How does a small protein grip a surface that is partly oily and partly charged? That is the problem posed by this site on a DUF2383 domain-containing protein from Halomonas, where leucines and other nonpolar residues lie alongside acidic ones. Covering nonpolar surface is generally favorable, whereas taking water away from a charge carries a cost unless a partner makes up for it.

The target sequence, which may be one domain of the protein: MTAPLFALPRCDSDTLPQSQLLRLYQHELHELGRYRKLALGFLPGRQDISLVMALFGIECEERLDTLRHLLSQMMPHAERKIFTRQRAVGPMDTFPSQFFVNEDEGVRRLLTQALLDTQASFRFYEDQLRFCCTNEIRKSLHRFIEQNRVAQRIKEELLA

The starting design, a three-helix minibinder of 73 residues: SIGLAAAKLLEAQENGMASPTAQWVAFLEGAVEVMEEYIRENPENAEKNREILEKIKRRLERARRQLARERAQ

Structure prediction before any mutation:
């Protein structure tokens, strides 16, 4: 995992439903930032792919809404402790690289990286299912996995 | 398409002092226009694509509210 998981304990508290929900929430925040950066990065050369990345980001927002709801049910004050600062998309930092990768090989490189990240998310969700979850968390994880499976197929089709 | 895309990027670079939220609002406003045109050109899937458009519009409104909160600071 290339993104840091910060501040979450690695002890027995990692098995608590609240701790699991916070890890899932942080994961989705990271994924949202990645999709927004990709959406902006593809905008000048491949507007069609740009929109698809934005839609994956919207799916992340929907998953974040679900997780926030579950956290509020378990810990009514949890929203005050959730990191609400979204990872900012840095469009100026992205523009120079997008000019250099406006060719088909650059597009393929970025899509391949996005596919690998989707596969990593799939494994992350499956690993979370191995922990003792409430029925609500388990149900949400299965839905997240299905969304990821669809996203993987779409990215594979874009690469074909 | 290179000229139009490059012009949009140069315009965004010149507005690089805009907050990340403002840039995301501008992106979503453009995405709405793209989806509206796509729906007109592809009427066979219009109902499903209108559902997608409505999702984008709701997120645009959320982003606009966030931007307004930031500017009231």
């Amino acid at each position: 995992m290339t993104a840091p998981l910060f501040a979450l304990p690695r002890c027995d508290s990692d098995t608590l439903p609240q701790s699991q929900l916070l890890r899932l929430y942080q994961h989705e925040l990271h994924e949202l930032g990645r999709y927004r950066k990709l959406a902006l990065g593809f905008l000048p050369g491949r507007q069609d792919i740009s929109l698809v990345m934005a839609l994956f980001g919207i799916e992340c927002e929907e998953r974040l809404d679900t997780l926030r709801h579950l956290l509020s049910q378990m810990m009514p004050h949890a929203e005050r402790k959730i990191f609400t600062r979204q990872r900012a998309v840095g469009p100026m930092d992205t523009f120079p690289s997008q000019f250099f990768v406006n060719e088909d090989e650059g597009v393929r490189r970025l899509l391949t990286q996005a596919l690998l990240d989707t596969q990593a998310s799939f494994r992350f969700y499956e690993d979370q299912l191995r922990f003792c979850c409430t029925n609500e968390i388990r149900k949400s994880l299965h839905r997240f996995i299905e969304q990821n499976r669809v996203a993987q197929r779409i990215k594979e089709e874009l690469l074909a | 398409s290179i000229g139009l895309a490059a012009a949009k990027l140069l315009e965004a670079q010149e507005n690089g002092m805009a907050s990340p939220t403002a840039q995301w609002v501008a992106f979503l406003e453009g995405a709405v226009e793209v989806m509206e045109e796509y729906i007109r050109e592809n009427p066979e899937n219009a109902e499903k694509n209108r559902e997608i458009l409505e999702k984008i519009k709701r997120r645009l409104e959320r982003a606009r509210r966030q931007l307004a909160r930031e500017r009231a600071q």

All structures and binding outcomes here are predictions, with no measurements behind them. Substitutions are always in the binder, and each mutant is compared with the parent sequence, the best design so far. Only a mutant with higher predicted affinity passes its substitutions on.

What does I2G do at the binder's N-terminus?

It is predicted to boost binding, and this mutant becomes the parent sequence. Ile2 has no lasting contact with the target, whereas Gly2 grazes the target's Gln47, and binder Val34 now rests against that same glutamine. Removing a bulky side chain may let this flexible end settle closer.

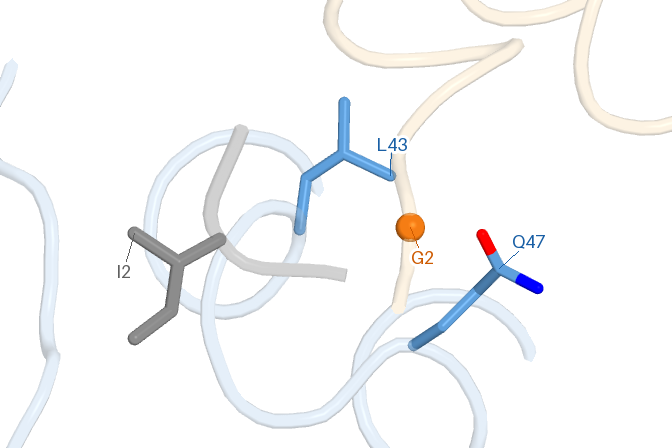
I2G near target Leu43 and Gln47, with the old binder laid onto the new pose and, as in all close-ups, the old side chain gray, the new one orange and target residues blue. In every panel, a dashed line is a polar contact in that particular model; the text follows the consensus of the predictions, so the two can differ.

How does S19T fare in the loop before the second helix?

Predicted affinity is about the same. Neither serine nor threonine engages the target, so the extra methyl group has nothing there to cover. A backbone hydrogen bond appears between binder Gly2 and target Gln47, without evident benefit.

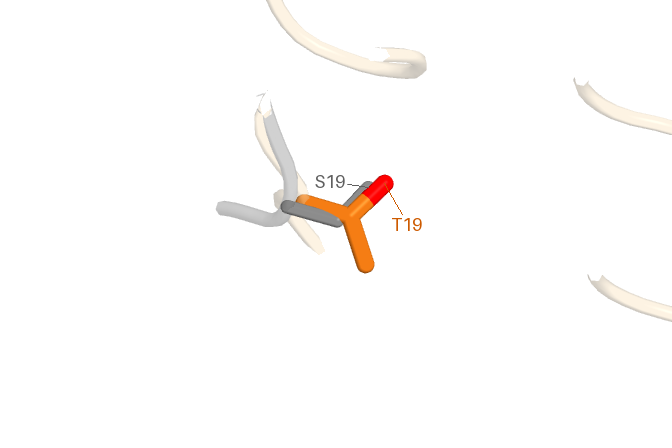
S19T, with no target residue close enough to draw.

What comes of A31L in the second helix?

This substitution is predicted to diminish binding. Leucine packs against the target's Leu51, which Ala31 only brushes, but binder Pro20 loses its contact with target Met92. The larger side chain may improve the local fit at the expense of how the rest of the binder sits.

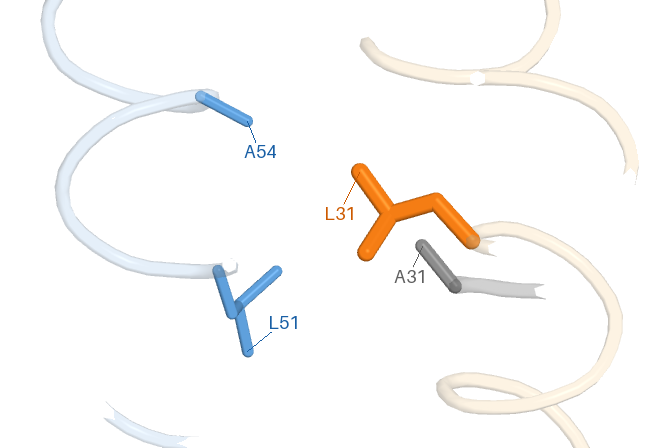
A31L beside target Leu51 and Ala54.

And A6K, in the first helix?

Predicted affinity is much lower. Ala6 sits against the target's Leu43, while Lys6 finds no stable partner on the target. A long, charged side chain is probably a poor match for a spot where a methyl group meets a leucine.

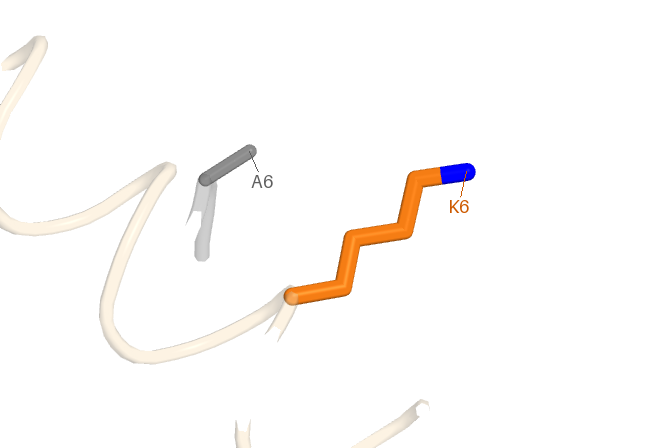
A6K, with the old binder laid onto the new pose and no target residue near enough to show.

What happens with E14L, farther along that helix?

It is predicted to diminish binding sharply. Glu14 has no steady target contact, and Leu14 reaches the target's Phe95 and Phe100. Binder Ala7 also gains target Pro44, while binder Pro20 leaves target Met92. These mostly favorable-looking changes do not explain so large a drop.

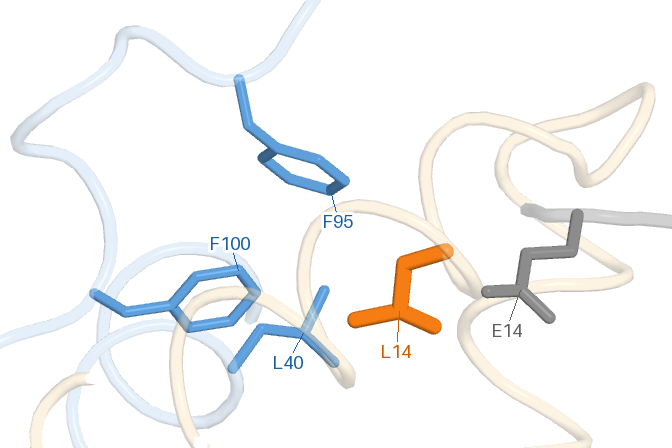
E14L with target Leu40, Phe95 and Phe100, the old binder laid onto the new pose.

How does the second helix respond to F27Q?

The mutant has far lower predicted affinity. The Phe27 ring lies against the target's Ala39, Leu40, Leu43 and Ala54, and glutamine keeps only Ala39 and Leu40. Binder Trp24 trades target Ala39 for packing and a hydrogen bond with Glu61, binder Val34 gains target Leu51, and binder Pro20 loses target Met92. A polar amide seems a poor substitute for a broad ring on this nonpolar patch.

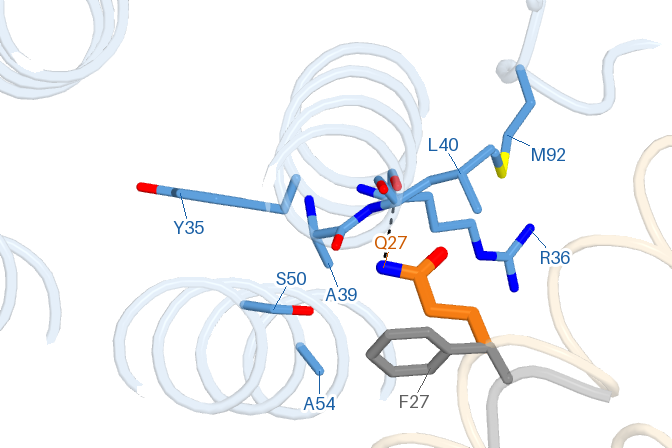
F27Q among target residues including Arg36, Ala39, Leu40 and Ala54.

What is the effect of R59K in the third helix?

Predicted affinity is much lower. Arg59 lies along the target's Ile58 and Glu61 and forms salt bridges with Glu61 and Asp65. The lysine mutant cannot be placed reliably on the target, so its contacts are unknown. Keeping the positive charge is evidently not enough to preserve this arrangement.

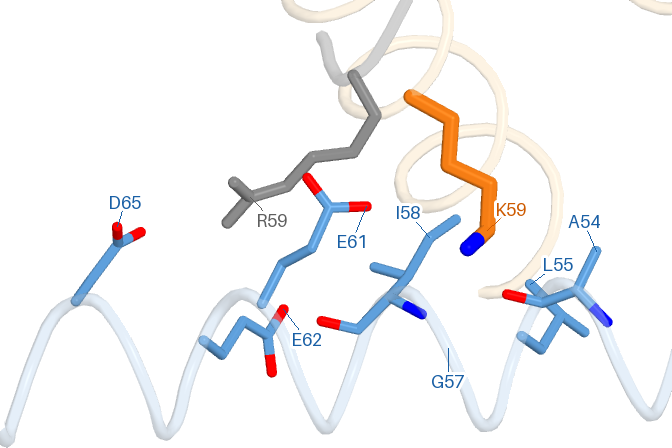
R59K laid onto the earlier design's pose, near target Ile58, Glu61, Glu62 and Asp65.

What about the combination F27R/V34I/I56V?

Together these are predicted to diminish binding greatly. In the parent sequence, Phe27 covers the nonpolar patch, Val34 meets target Gln47 and Ile56 meets target Leu55; the mutant has no dependable bound arrangement. Putting a charge in place of the ring is a plausible cause, given F27Q, but the effects cannot be separated.

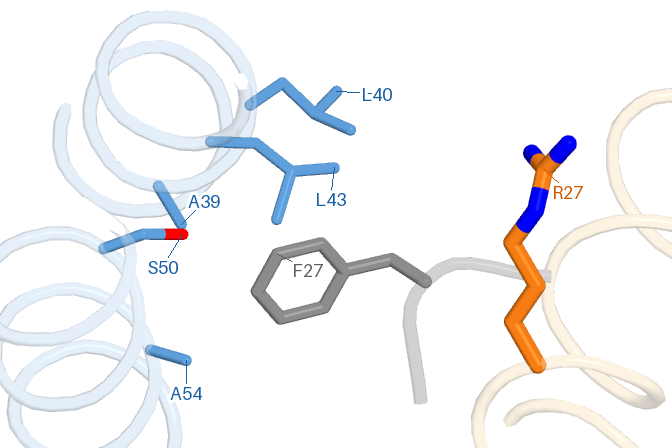
F27R laid onto the earlier design's pose, with target Ala39, Leu40, Leu43, Ser50 and Ala54.

Where does A31L/N42H/R59G lead?

Predicted affinity is higher, and all three substitutions enter the parent sequence. Leu31 presses on target Leu51, which alanine only grazed, while loop position 42 stays clear of the target. Gly59 gives up the arginine's salt bridges and merely brushes target Ile58, but binder Arg62 now packs and pairs with target Glu61. Binder Val34, Met35 and Lys55 lose their respective contacts with target Gln47, Leu51 and Glu62.

Since A31L alone is unfavorable, its effect may depend on its neighbors or be outweighed here. Arg62 may also partly stand in for Arg59, though no single substitution can take the credit.

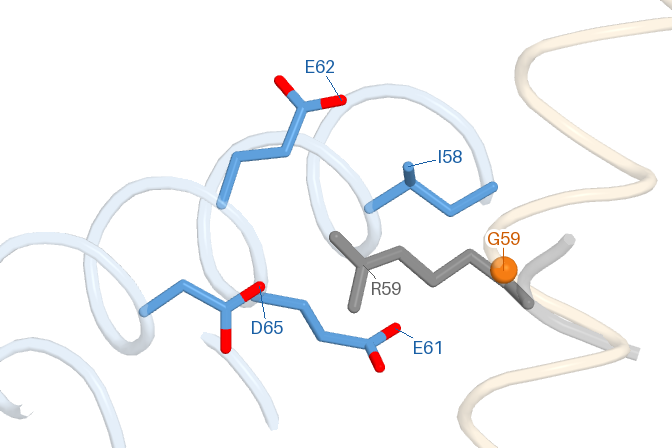
R59G facing target Ile58, Glu61, Glu62 and Asp65.

What does R50Q change, early in the third helix?

It leaves predicted binding essentially unchanged. Neither arginine nor glutamine holds on to the target from here, which probably makes the charge dispensable. Binder Trp24 loses target Ala54 at no clear cost.

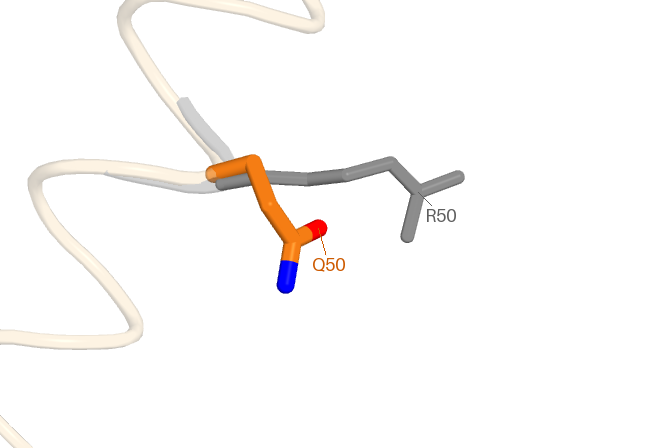
R50Q, with no target residue within drawing range.

How does L31I compare with the parent sequence?

The two are about level in predicted affinity. Isoleucine, which branches nearer the backbone, only skims target Leu51, where leucine packs against it. New contacts of binder Ala5 with target Leu43 and binder Ile56 with target Leu55 may make up the difference.

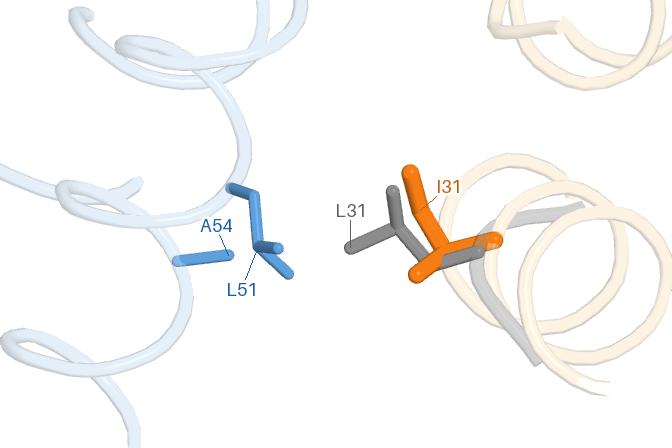
L31I next to target Leu51 and Ala54.

And R58K, in the third helix?

Predicted affinity hardly moves. Arg58 makes only glancing contact with target Glu62 in this parent sequence, and Lys58 makes none that lasts, so there seems to be little to lose.

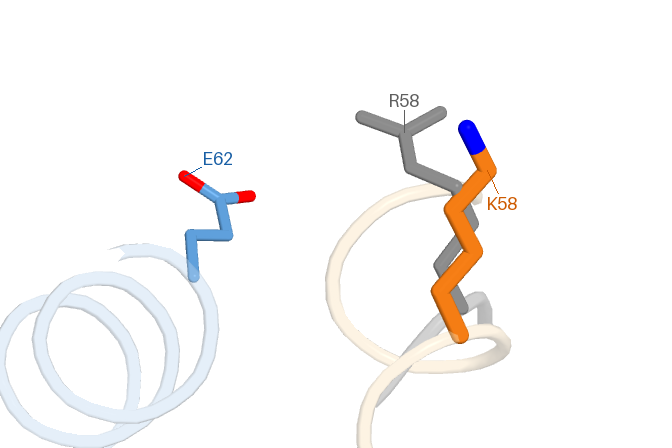
R58K near target Glu62.

What follows from V34D in the second helix?

It is predicted to boost binding and is carried forward. Val34 no longer has a steady contact at this stage, and Asp34 lightly touches target Gln47. The clearer changes lie elsewhere: the backbone of binder Gly3 hydrogen-bonds to Gln47, binder Ala6 gains target Pro44, and binder Trp24 gains target Met92 while losing Ala54. A polar residue may suit this edge better than valine and help the neighboring parts settle.

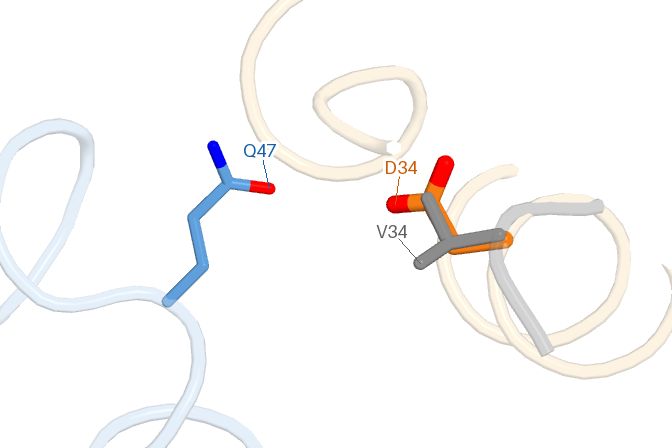
V34D beside target Gln47.

How does L9E/I56E/Q73L turn out?

Predicted affinity is far lower. Leu9 in the first helix packs against target Leu40, a contact that Glu9 loses. In the third helix, Ile56 grazes target Leu51, Leu55 and Ile58, while Glu56 lies against Leu51. The previously free C-terminal position reaches target Arg87 as leucine. The binder shifts, separating its Gly3, Ala6 and Trp24 from target Gln47, Pro44 and Leu40, respectively. Carboxylates facing leucines are a likely cause, although no substitution is tested alone.

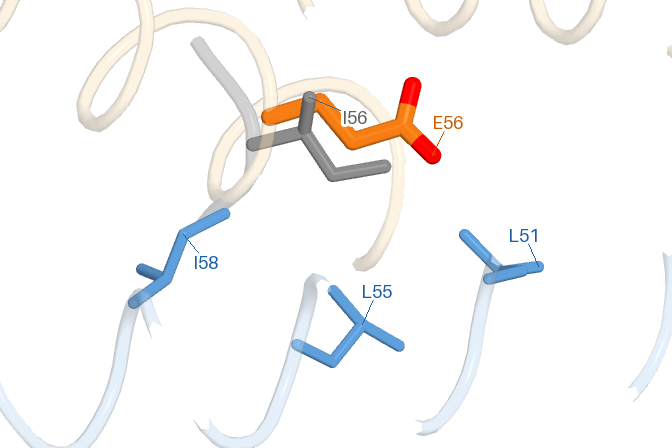
I56E with target Leu51, Leu55 and Ile58.

What does F27L do at the nonpolar patch?

The substitution is predicted to diminish binding. Leucine keeps target Ala39 and Leu43 but misses Leu40 and Ala54. Binder Trp24 moves from target Ala39 to Ala54, and binder Leu9 gains target Leu43, while the Gly3 hydrogen bond and the contact of Ala6 with target Pro44 disappear. Being nonpolar seems insufficient here; the ring's size and shape probably matter too.

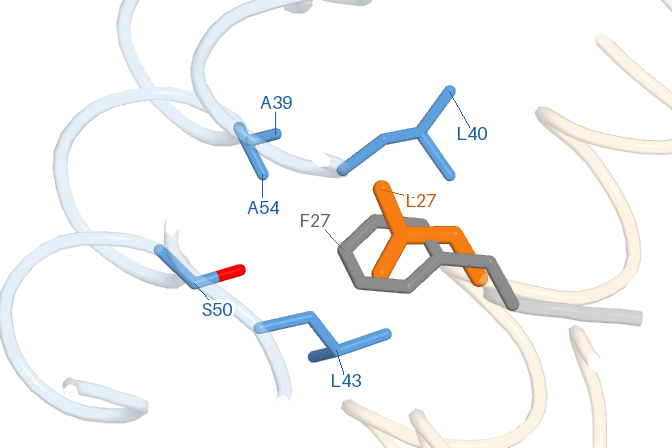
F27L against target Ala39, Leu40, Leu43, Ser50 and Ala54.

What is the result of G3E/R62K/R69Q?

This mutant's predicted affinity is lower. Glu3 only brushes target Gln47, losing glycine's backbone hydrogen bond. Lys62 keeps the salt bridge to target Asp65 but not arginine's packing on Glu61, and position 69 stays out of contact. Binder Ala6 also leaves target Leu43 and Pro44, and binder Arg58 loses a salt bridge with target Glu62. Either end of the interface could be responsible.

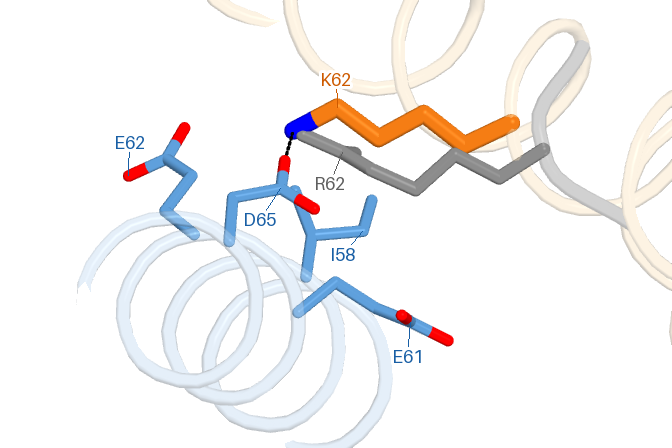
R62K opposite target Ile58, Glu61, Glu62 and Asp65.

How does R69L fare near the end of the third helix?

No real change in binding is predicted. Leu69 rests on target Phe83, whereas arginine has no regular partner. The pairing is chemically sensible but perhaps too peripheral to count.

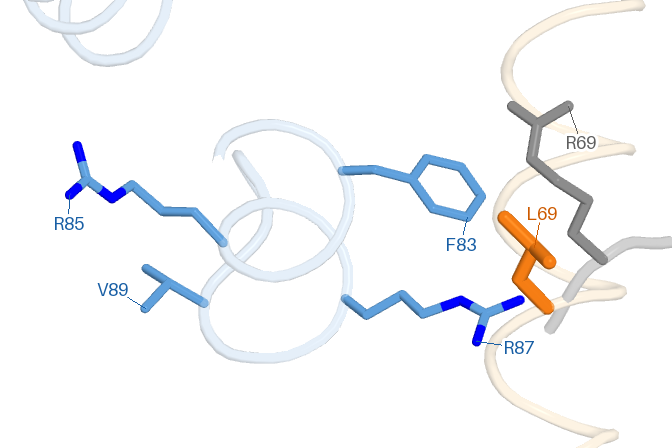
R69L with target Phe83, Arg85, Arg87 and Val89.

And Q73H, at the C-terminus?

Predicted affinity stays roughly where it was. Neither side chain makes a lasting target contact, as might be expected of a loose chain end. Binder Trp24 loses target Met92 with little apparent consequence.

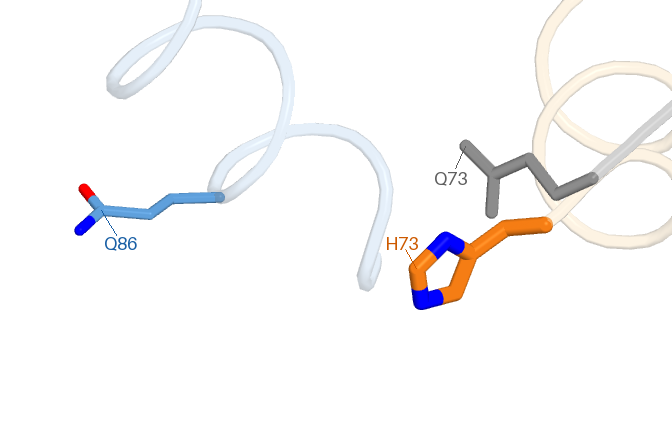
Q73H near target Gln86.

What does Q66E do in the third helix?

It is about neutral for predicted binding. Gln66 has no steady contact, while Glu66 forms a salt bridge with target Arg36. The attraction may only just repay the cost of drawing both charges away from water.

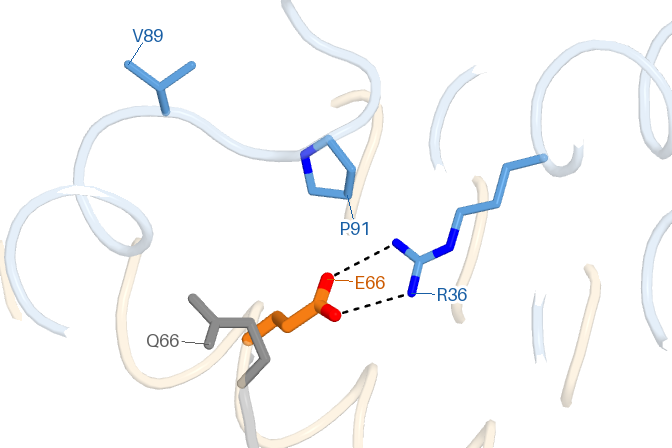
Q66E with target Arg36, Val89 and Pro91.

Which design comes out best overall?

It is the one carrying I2G/A31L/V34D/N42H/R59G, with much higher predicted affinity than the starting design and a confidently modelled interface.

Its sequence: SGGLAAAKLLEAQENGMASPTAQWVAFLEGLVEDMEEYIREHPENAEKNREILEKIKRGLERARRQLARERAQ

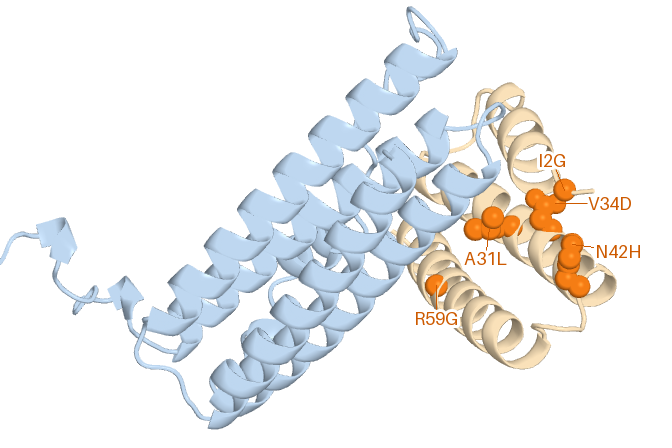
The whole final complex, with the target pale blue, the binder pale orange and side chains that differ from the start as orange spheres.

So what does this target want from a binder?

The predictions favor an aromatic center, with binder Phe27 over target Ala39, Leu40, Leu43 and Ala54, and binder Trp24, never itself varied, against target Arg36, Ala39, Leu40 and Met92. Around it they favor nonpolar side chains: a small Ala6 on target Leu43 and Pro44, Leu9 on target Leu40, and Ile52 on target Leu55. Leucine or isoleucine serves at position 31, by target Leu51, at least when His42 and Gly59 accompany it.

Near target Gln47, the favored binder has glycines at positions 2 and 3, the latter making a backbone hydrogen bond, and aspartate at 34. Along the acidic stretch it offers positive charges, with Lys55, Arg58 and Arg62 pairing with target Glu59, Glu62 and Asp65, respectively.

The predictions argue against replacing the ring at position 27, placing charges opposite the target's leucines, or assuming that lysine can always replace arginine. They also give little reason to chase extra contacts at the rim, especially when existing ones are lost in exchange.